Mutating an antibody Fv against DNA polymerase beta subunit

The target was the DNA polymerase beta subunit from Thioalkalivibrio nitratireducens: MRNASTIDPHTRSALAAFEPLVRKRYGAHFAGMVLFGSRARGDHRPDSDADVAIFIDATDDPIREQMDIAEDAYQVFLDTGVLIQPWVFTGRPDAPCASPAEGLLNAVEEEGLLF

The starting Fv, numbered sequentially along each chain, was: VH: QVQLPESGPRLVKPSETLSLTCSVSGESINKPLDVWTWIRQHPGKGLEWIGNILVNGLRSYSPSLKTRLTISIDTSKNQFYLRLNSATAADTAVYYCARMIPVRGPGGHLGLAMDVWGQGTTVTVSS VL: DIVMTQSPLSLPVTPGEPASISCRSSQSLEYRGRDYTVDWYLQKPGQSPQLLIYLGSNRASGVPDRFSGSGSGTYFTLKISRVEAEDVGVYYCMQTVHYPDTFGQGTKVEIK

The predicted pose of the binder on its target:
Amino acid sequence: MRNASTIDPHTRSALAAFEPLVRKRYGAHFAGMVLFGSRARGDHRPDSDADVAIFIDATDDPIREQMDIAEDAYQVFLDTGVLIQPWVFTGRPDAPCASPAEGLLNAVEEEGLLF
Amino acid sequence: QVQLPESGPRLVKPSETLSLTCSVSGESINKPLDVWTWIRQHPGKGLEWIGNILVNGLRSYSPSLKTRLTISIDTSKNQFYLRLNSATAADTAVYYCARMIPVRGPGGHLGLAMDVWGQGTTVTVSS
Amino acid sequence: DIVMTQSPLSLPVTPGEPASISCRSSQSLEYRGRDYTVDWYLQKPGQSPQLLIYLGSNRASGVPDRFSGSGSGTYFTLKISRVEAEDVGVYYCMQTVHYPDTFGQGTKVEIK
């Protein structure tokens, strides 16, 4: 994964607002967050979504967890103007569990910035 | 416009696997917050939720079916699937696929609602 | 599991008159400090279900304003201000707040 210092200030502000919400929600089950997509590559438009992969170790209600994270992302949008597009995976950023979304996990590996 | 035709065998023998396909047209299935859903309706009865899948592979299954149930998704084919092992006559029903989307009420709270349904396919489990 | 109980189960109506369907949940639809509500679906004869009301009171696209939803806590209501012949079918409430997702048993609305 690439160096987080390449993230622009607007994206960094949104991620800084988002990370504490996600960490509070998952506590010890939180395994990491990775920015990927155009804002990680640096070729985004001002209105581009910020794609964020969120890794947790397990969940009993994965659909509700995804919706809870989407509410956190919406609050960040209201506060910062940057819309975060969350993607939940199990495992760790360096050892993700198998997923039918392997193309997304490949993008996370190739473009991802840990923060 | 989004359409969700269901397909698969209409007659399944007891103990065999009930397998259905939902083909999504008019939109990509590859969206992070859309929830792809199976529902069934027994003859003369109400609706029963079977389970959900997100494109990232996270799944939620009805507790009464979860030991026999697999829901899977293939984004390259824009399809998702239902497999129910060890079928019995009690599995005879009309099976629907549906899209659940995030919806917002006053105050910005997110919920889920099934805004698009397939036409349904009847599966009979019989000798 | 949350049990969703609808009343009445059968509702014969006269066109032009109002109709009301209730839905009661076995526990509050509160989740992490937020009050959630039910969604309402209509299954017309021979058709797939269709969304009528989401998040308790919001009409889905194309749904006439004679349909309204309300309620909170454990008690939810769908009202039809003036029933029309096209409104016949089975109405279902649904909650998606607490796993597993559950439907009410349905209310069959028919012209008497």
């Amino acid at each position: 994964m690439r160096n987080a210092s390449t993230i622009d200030p607007h994206t960094r502000s949104a991620l800084a607002a988002f990370e504490p919400l996600v960490r509070k929600r998952y506590g010890a089950h939180f395994a990491g967050m990775v920015l990927f997509g155009s804002r990680a590559r640096g070729d985004h438009r001002p209105d581009s979504d910020a794609d964020v992969a969120i890794f947790i170790d397990a969940t009993d209600d994965p659909i509700r967890e995804q919706m809870d994270i989407a509410e956190d992302a919406y609050q960040v949008f209201l506060d910062t103007g940057v819309l975060i597009q969350p993607w939940v995976f199990t495992g760790r950023p360096d050892a993700p569990c198998a997923s039918p979304a392997e193309g997304l996990l490949n993008a996370v590996e190739e473009e991802g910035l840990l923060f | 416009q989004v359409q969700l035709p269901e397909s698969g065998p209409r007659l399944v023998k007891p103990s065999e696997t009930l397998s259905l396909t939902c083909s999504v047209s008019g939109e990509s299935i590859n969206k992070p917050l859309d929830v792809w859903t199976w529902i069934r309706q027994h003859p003369g009865k109400g609706l029963e939720w079977i389970g959900n899948i997100l494109v990232n592979g996270l799944r939620s299954y009805s507790p009464s079916l979860k030991t026999r149930l697999t829901i899977s998704i293939d984004t390259s084919k824009n399809q998702f699937y239902l497999r129910l092992n060890s079928a019995t006559a009690a599995d005879t029903a009309v099976y629907y696929c549906a899209r659940m989307i995030p919806v917002r009420g006053p105050g910005g709270h997110l919920g889920l609602a099934m805004d698009v349904w397939g036409q349904g396919t009847t599966v009979t489990v019989s000798s | 599991d949350i049990v969703m109980t609808q009343s009445p189960l059968s509702l014969p109506v006269t066109p032009g008159e109002p109709a009301s369907i209730s839905c009661r949940s076995s526990q509050s639809l509160e989740y992490r400090g937020r009050d959630y509500t039910v969604d309402w679906y209509l299954q017309k004869p021979g058709q797939s279900p269709q969304l009528l009301i989401y998040l308790g009171s919001n009409r889905a696209s194309g749904v006439p304003d004679r349909f309204s939803g309300s309620g909170s806590g454990t008690y939810f209501t769908l009202k039809i201000s003036r029933v029309e012949a096209e409104d016949v079918g089975v109405y279902y409430c649904m909650q998606t707040v607490h796993y597993p997702d559950t439907f009410g048993q349905g209310t069959k609305v028919e012209i008497k």

All structures and outcomes here were computed, and none was confirmed by experiment.

Round 1. Heavy-chain Pro32→Asn in CDR-H1 made no real difference to predicted binding. The proline had rested against target Gln85 and Trp87, with a backbone hydrogen bond to Gln66, whereas the asparagine found no lasting partner. Heavy-chain Leu33 switched from target Gln66 and Ala70 to Trp87, perhaps compensating. The starting design remained the current lead.

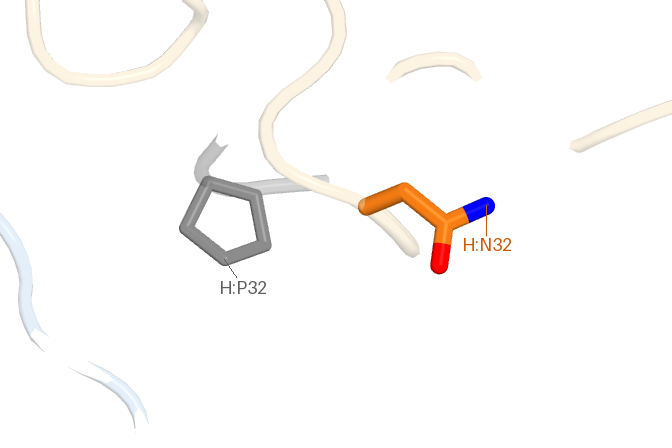
Heavy-chain Pro32→Asn, with the old binder overlaid on the new pose, the old side chain gray and the new orange, and no target residue (blue in close-ups) near enough to draw. In every panel, a dashed line is a polar contact in that particular model; the text counts only contacts that most of the models share.

Round 2. With light-chain Tyr31→Asn and Arg32→Lys in CDR-L1, predicted binding was about the same as for the current lead, which stayed. Asn31 lost the tyrosine's hydrogen bond to target Asp68 and only grazed target Arg64. Lys32 preserved the salt bridge to target Asp68, so the tyrosine's contacts seemed dispensable in this setting.

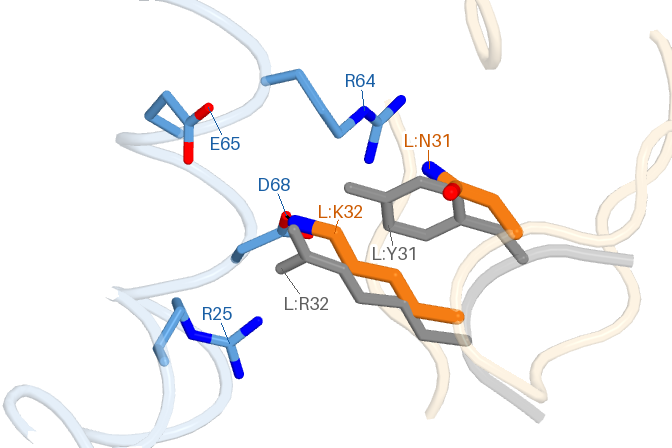
Light-chain Tyr31→Asn and Arg32→Lys with target Arg25, Arg64, Glu65 and Asp68.

Round 3. Once heavy-chain Leu33→Phe and Ser60→Pro were introduced, the Fv was predicted to bind far more loosely. Leu33 in CDR-H1 had lain against target Gln66 and Ala70, while Ser60 in CDR-H2 had just reached target Ile63. The variant could not be placed reliably, leaving its contacts unknown. An oversized ring or a proline-distorted backbone could have been responsible, and both mutations were dropped.

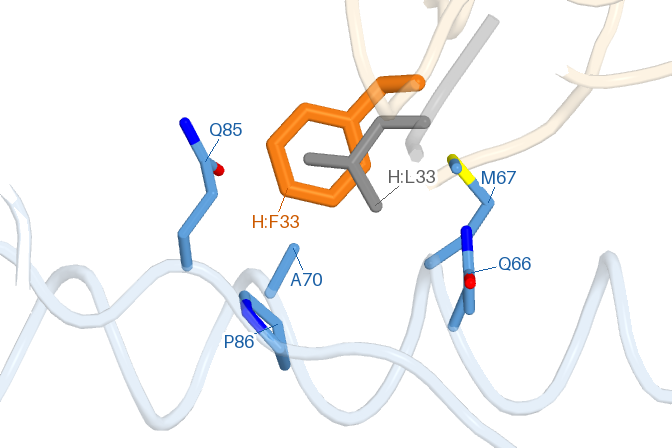
Heavy-chain Leu33→Phe with target Gln66, Met67, Ala70, Gln85 and Pro86.

Round 4. For heavy-chain Leu110→Arg with light-chain Tyr31→Arg, predicted binding held steady. In CDR-H3, Arg110 still touched target Glu71 but lost the backbone hydrogen bond to it and the packing against Met67 and Ala70. Light-chain Arg31 replaced a hydrogen bond to target Asp68 with a salt bridge, though beside the positive Arg64. A loss and a gain may have cancelled, and neither mutation was kept.

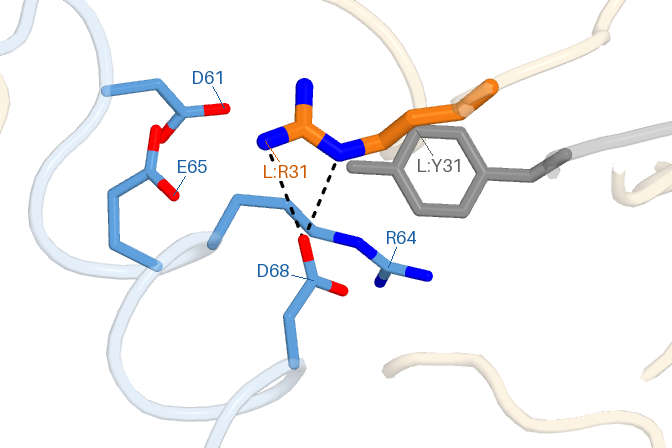
Light-chain Tyr31→Arg with target Asp61, Arg64, Glu65 and Asp68.

Round 5. The heavy-chain Gly57→Arg and Arg104→Lys variant showed poorer predicted binding and was discarded. Gly57 in CDR-H2 had skimmed target Pro100, and Arg104 in CDR-H3 had leaned on target Tyr74. Neither replacement held a contact, and heavy-chain Asn56 lost its backbone hydrogen bond to target Ser99. Arginine's flat guanidinium may have suited the tyrosine ring better than lysine did, but either mutation could have caused the decline.

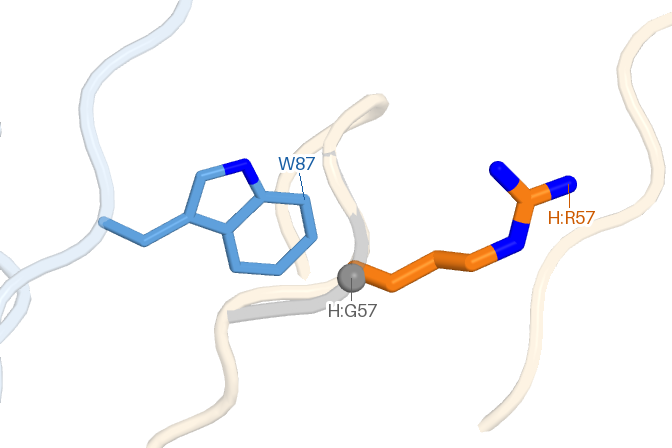
Heavy-chain Gly57→Arg with target Trp87, the old binder overlaid on the new pose.

Round 6. Light-chain Arg32→Asp left predicted binding essentially unchanged and was not retained. The arginine had formed a salt bridge with target Asp68 while sitting near the like-charged target Arg25. Aspartate made no persistent contact, so an attraction and a repulsion probably disappeared together. Light-chain Val97 also gained a backbone hydrogen bond to target Arg64.

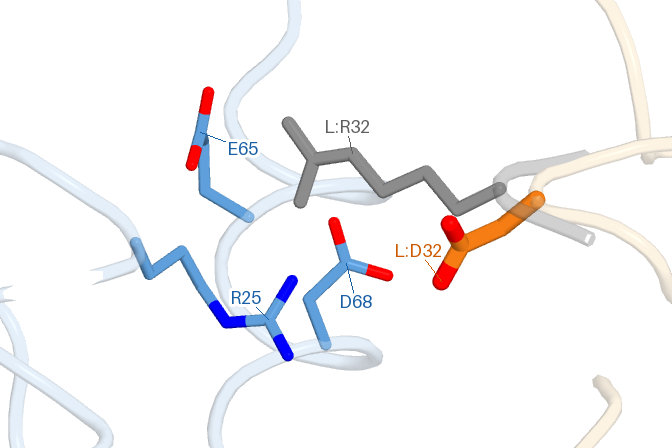
Light-chain Arg32→Asp with target Arg25, Glu65 and Asp68.

Round 7. With heavy-chain Arg59→Ile in CDR-H2, modelled binding roughly matched that of the current lead, which stayed. Both side chains only brushed target Pro62, suggesting that this position was too peripheral for its charge to matter much.

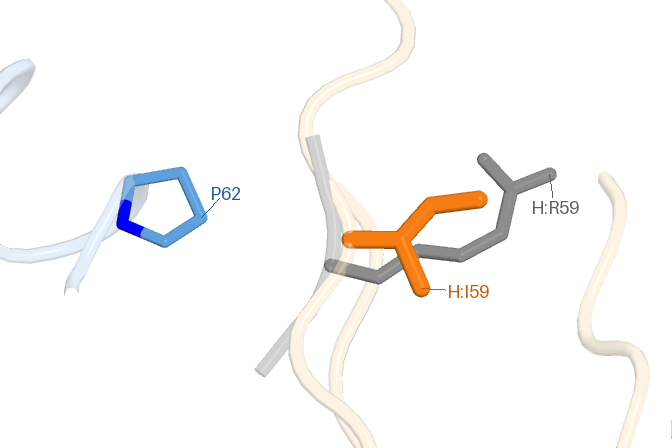
Heavy-chain Arg59→Ile with target Pro62.

Round 8. Once light-chain Val97→Ile was introduced in CDR-L3, the Fv was predicted to bind more tightly and became the current lead. Valine had grazed target Arg64, and isoleucine added only a glancing contact with Asp61. Elsewhere, light-chain Arg32 gained a salt bridge to target Glu65, and heavy-chain Leu110 gained a backbone hydrogen bond to target Arg64 while leaving Ala70. The extra carbon may have helped indirectly, by adjusting how nearby loops sat.

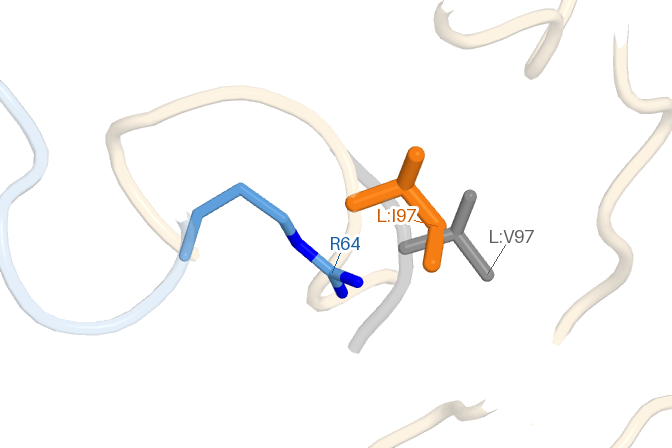
Light-chain Val97→Ile with target Arg64.

Round 9. For heavy-chain Val35→Ile and Ile53→Thr, predicted binding was lower, so both were dropped. Position 35 in CDR-H1 met target Ile63 with either side chain, and position 53 in CDR-H2 had no stable target contact in either form. Despite some gains elsewhere, heavy-chain Asn56, Arg59 and Leu110 lost interactions with target Trp87, Pro100 and Arg64, respectively. The mutated residues' own contacts did not explain the result.

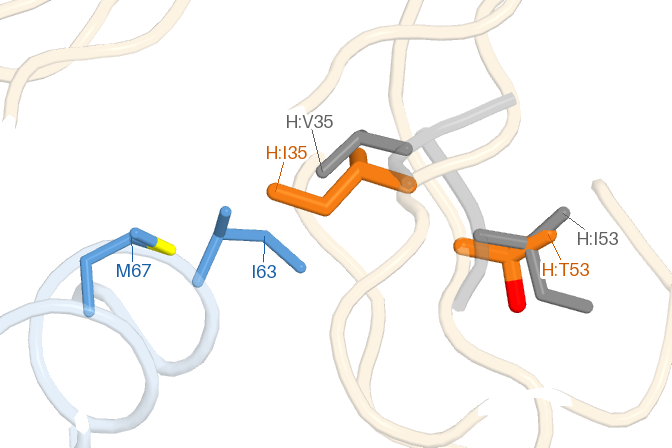
Heavy-chain Val35→Ile and Ile53→Thr with target Ile63 and Met67.

Round 10. The heavy-chain Leu112→Asp variant showed poorer predicted binding and was set aside. This CDR-H3 residue traded packing against target Met67 for a salt bridge with Arg64, while heavy-chain Leu110 lost its backbone hydrogen bond to that arginine. The new ion pair apparently could not repay the lost hydrophobic contact and the cost of stripping water from a carboxylate.

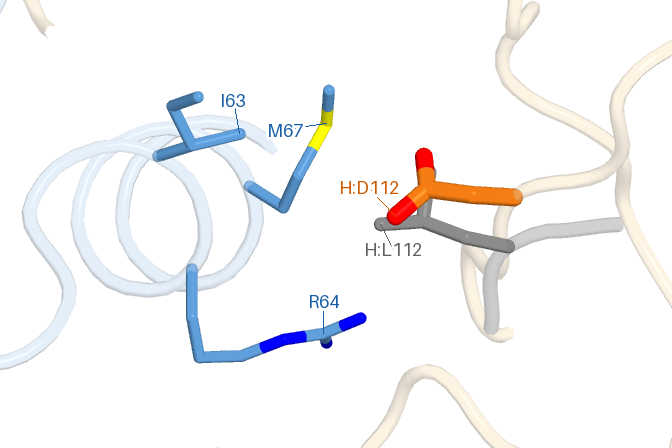
Heavy-chain Leu112→Asp with target Ile63, Arg64 and Met67.

Round 11. Heavy-chain Pro32→Asn with light-chain Tyr31→Arg made predicted binding stronger, and both entered the current lead. Asn32 gave up the proline's packing against target Gln85 and Trp87. Arg31 formed salt bridges with target Glu65 and Asp68, where tyrosine had hydrogen-bonded to Asp68. Heavy-chain Ser60 also gained a hydrogen bond to target Asp61, and heavy-chain Lys66 a salt bridge to target Asp60. Better pairing with this acidic stretch was a plausible cause. Both mutations had appeared in neutral variants earlier, however, so neither could be credited alone.

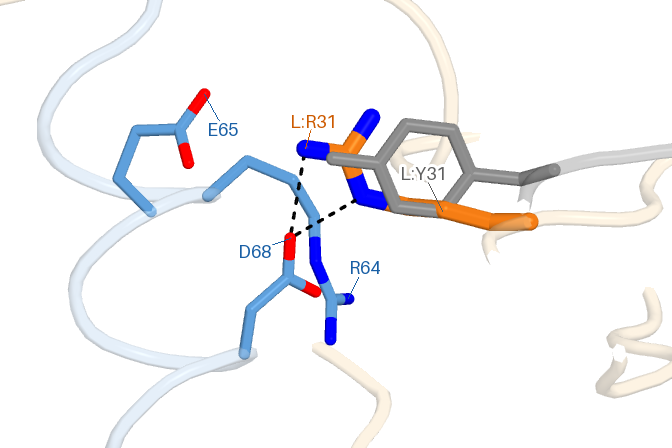
Light-chain Tyr31→Arg with target Arg64, Glu65 and Asp68.

Round 12. With heavy-chain Asn56→Val and Gly57→Leu in CDR-H2, predicted binding was about level with the current lead, and neither was kept. Valine still touched target Trp87 but lost the contact with Phe89 and the hydrogen bonds to Val88 and Ser99. Leucine settled against target Ser99 and Pro100, so new nonpolar packing may have offset the lost polar bonds.

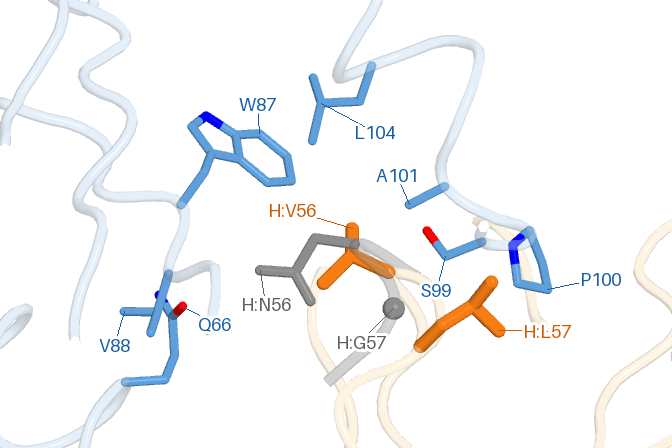
Heavy-chain Asn56→Val and Gly57→Leu with target residues including Gln66, Trp87, Val88, Ser99 and Pro100.

Round 13. Once heavy-chain Leu54→Asn and Gly111→Asp were introduced, the Fv was predicted to bind more tightly and became the current lead. In CDR-H2, Asn54 only skimmed target Ile63 and Gln66, where leucine had packed. In CDR-H3, Asp111 grazed target Arg64 much as glycine had. Meanwhile, heavy-chain Asn32 gained hydrogen bonds to target Gln85 and the Pro86 backbone, and heavy-chain Leu33 returned to target Ala70. The pair may have let CDR-H1 seat better, though their contributions were not separated.

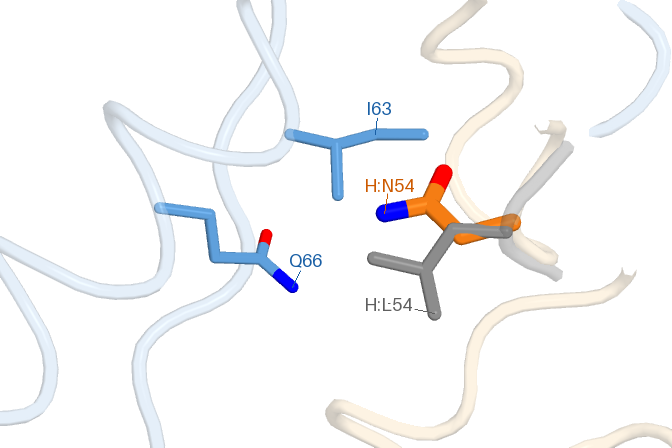
Heavy-chain Leu54→Asn with target Ile63 and Gln66.

Round 14. For heavy-chain Leu58→Arg in CDR-H2, predicted binding was lower, and leucine stayed. It had nestled among target Pro62, Ile63, Gln66, Val88 and Phe89. Arginine lost target Ile63 and Gln66 but added hydrogen bonds to Thr90 and the Asp57 backbone, plus a salt bridge to Glu65. Light-chain Arg31 lost its own bridge to that glutamate. The arginine probably fitted this largely nonpolar patch poorly and competed for an acid that already had a partner.

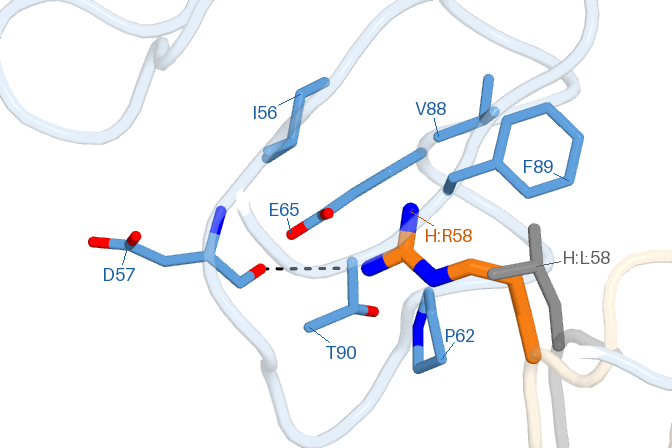
Heavy-chain Leu58→Arg with target Ile56, Asp57, Pro62, Glu65, Val88, Phe89 and Thr90.

Round 15. The variant with heavy-chain Asn32→Pro and light-chain Ile97→Val showed poorer predicted binding, so neither reversion was kept. Proline lay against target Gln85 and Trp87 but could not supply the asparagine's hydrogen bonds to Gln85 and Pro86. Valine, like isoleucine, only brushed target Arg64. The missing bonds may have mattered, but so may undoing the gain from round 8.

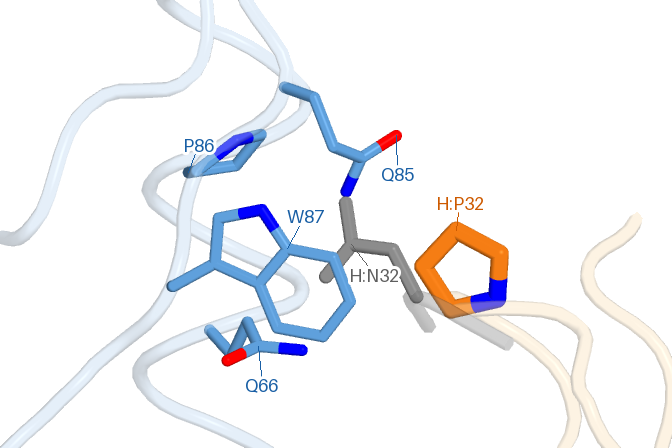
Heavy-chain Asn32→Pro with target Gln66, Gln85, Pro86 and Trp87.

Round 16. Light-chain Arg31→Gln and Tyr99→Phe made predicted binding weaker and were rejected. Neutral Gln31 lost the salt bridges to target Glu65 and Asp68 and the packing against Arg64. In CDR-L3, Phe99 rested on target Asp60 and Asp61 as tyrosine had. That pointed toward the loss of arginine, although a role for the tyrosine hydroxyl was not excluded.

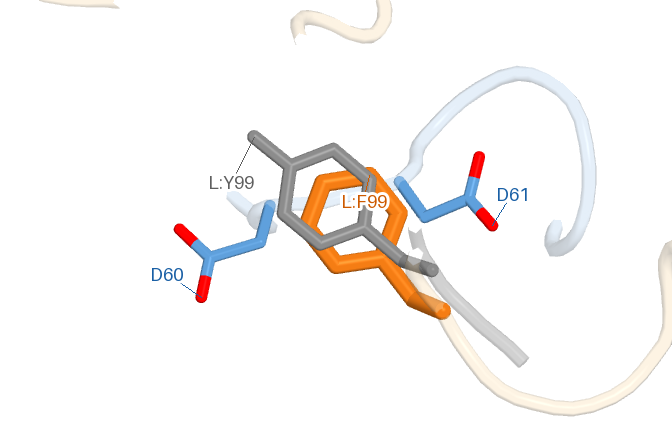
Light-chain Tyr99→Phe with target Asp60 and Asp61.

The best design overall came from round 13 and was predicted to bind far better than the start. It carried heavy-chain Pro32→Asn, Leu54→Asn and Gly111→Asp, with light-chain Tyr31→Arg and Val97→Ile.

Its sequence was: VH: QVQLPESGPRLVKPSETLSLTCSVSGESINKNLDVWTWIRQHPGKGLEWIGNINVNGLRSYSPSLKTRLTISIDTSKNQFYLRLNSATAADTAVYYCARMIPVRGPGGHLDLAMDVWGQGTTVTVSS VL: DIVMTQSPLSLPVTPGEPASISCRSSQSLERRGRDYTVDWYLQKPGQSPQLLIYLGSNRASGVPDRFSGSGSGTYFTLKISRVEAEDVGVYYCMQTIHYPDTFGQGTKVEIK

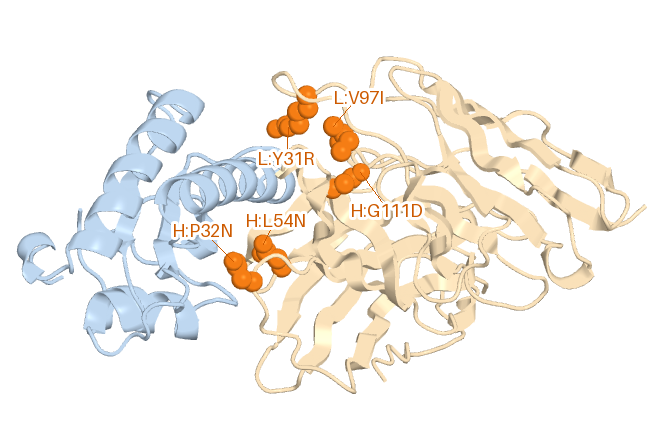
The final complex, with the target pale blue, the binder pale orange and side chains that differ from the start as orange spheres.

Against this target, the predictions favored a nonpolar center bordered by charged and polar contacts. The clearest preferences were for heavy-chain Leu58 against target Pro62, Ile63, Val88 and Phe89, and heavy-chain Leu112 against target Met67. Heavy-chain Leu33, Val35 and Leu110 added packing along the target helix, and heavy-chain Arg104 met target Tyr74.

Around that center, the favored designs paired light-chain Arg31 with target Glu65 and Asp68, while light-chain Arg34 and Tyr36, never varied, held target Glu71. Heavy-chain Asn32 and Asn56 offered small amides to the backbone of the target strand at Pro86 and Val88. Light-chain Ile97 was preferred over valine, whereas heavy-chain Asn54 and Asp111 were supported only as a pair. Light-chain position 32 and heavy-chain position 59 tolerated change in the starting design.

The predictions argued against arginine at heavy-chain position 58 and aspartate at 112, even though each formed a salt bridge. They also disfavored the paired mutations tried at heavy-chain 57 and 104, heavy-chain 35 and 53, and light-chain 31 and 99, and most strongly heavy-chain Leu33→Phe with Ser60→Pro.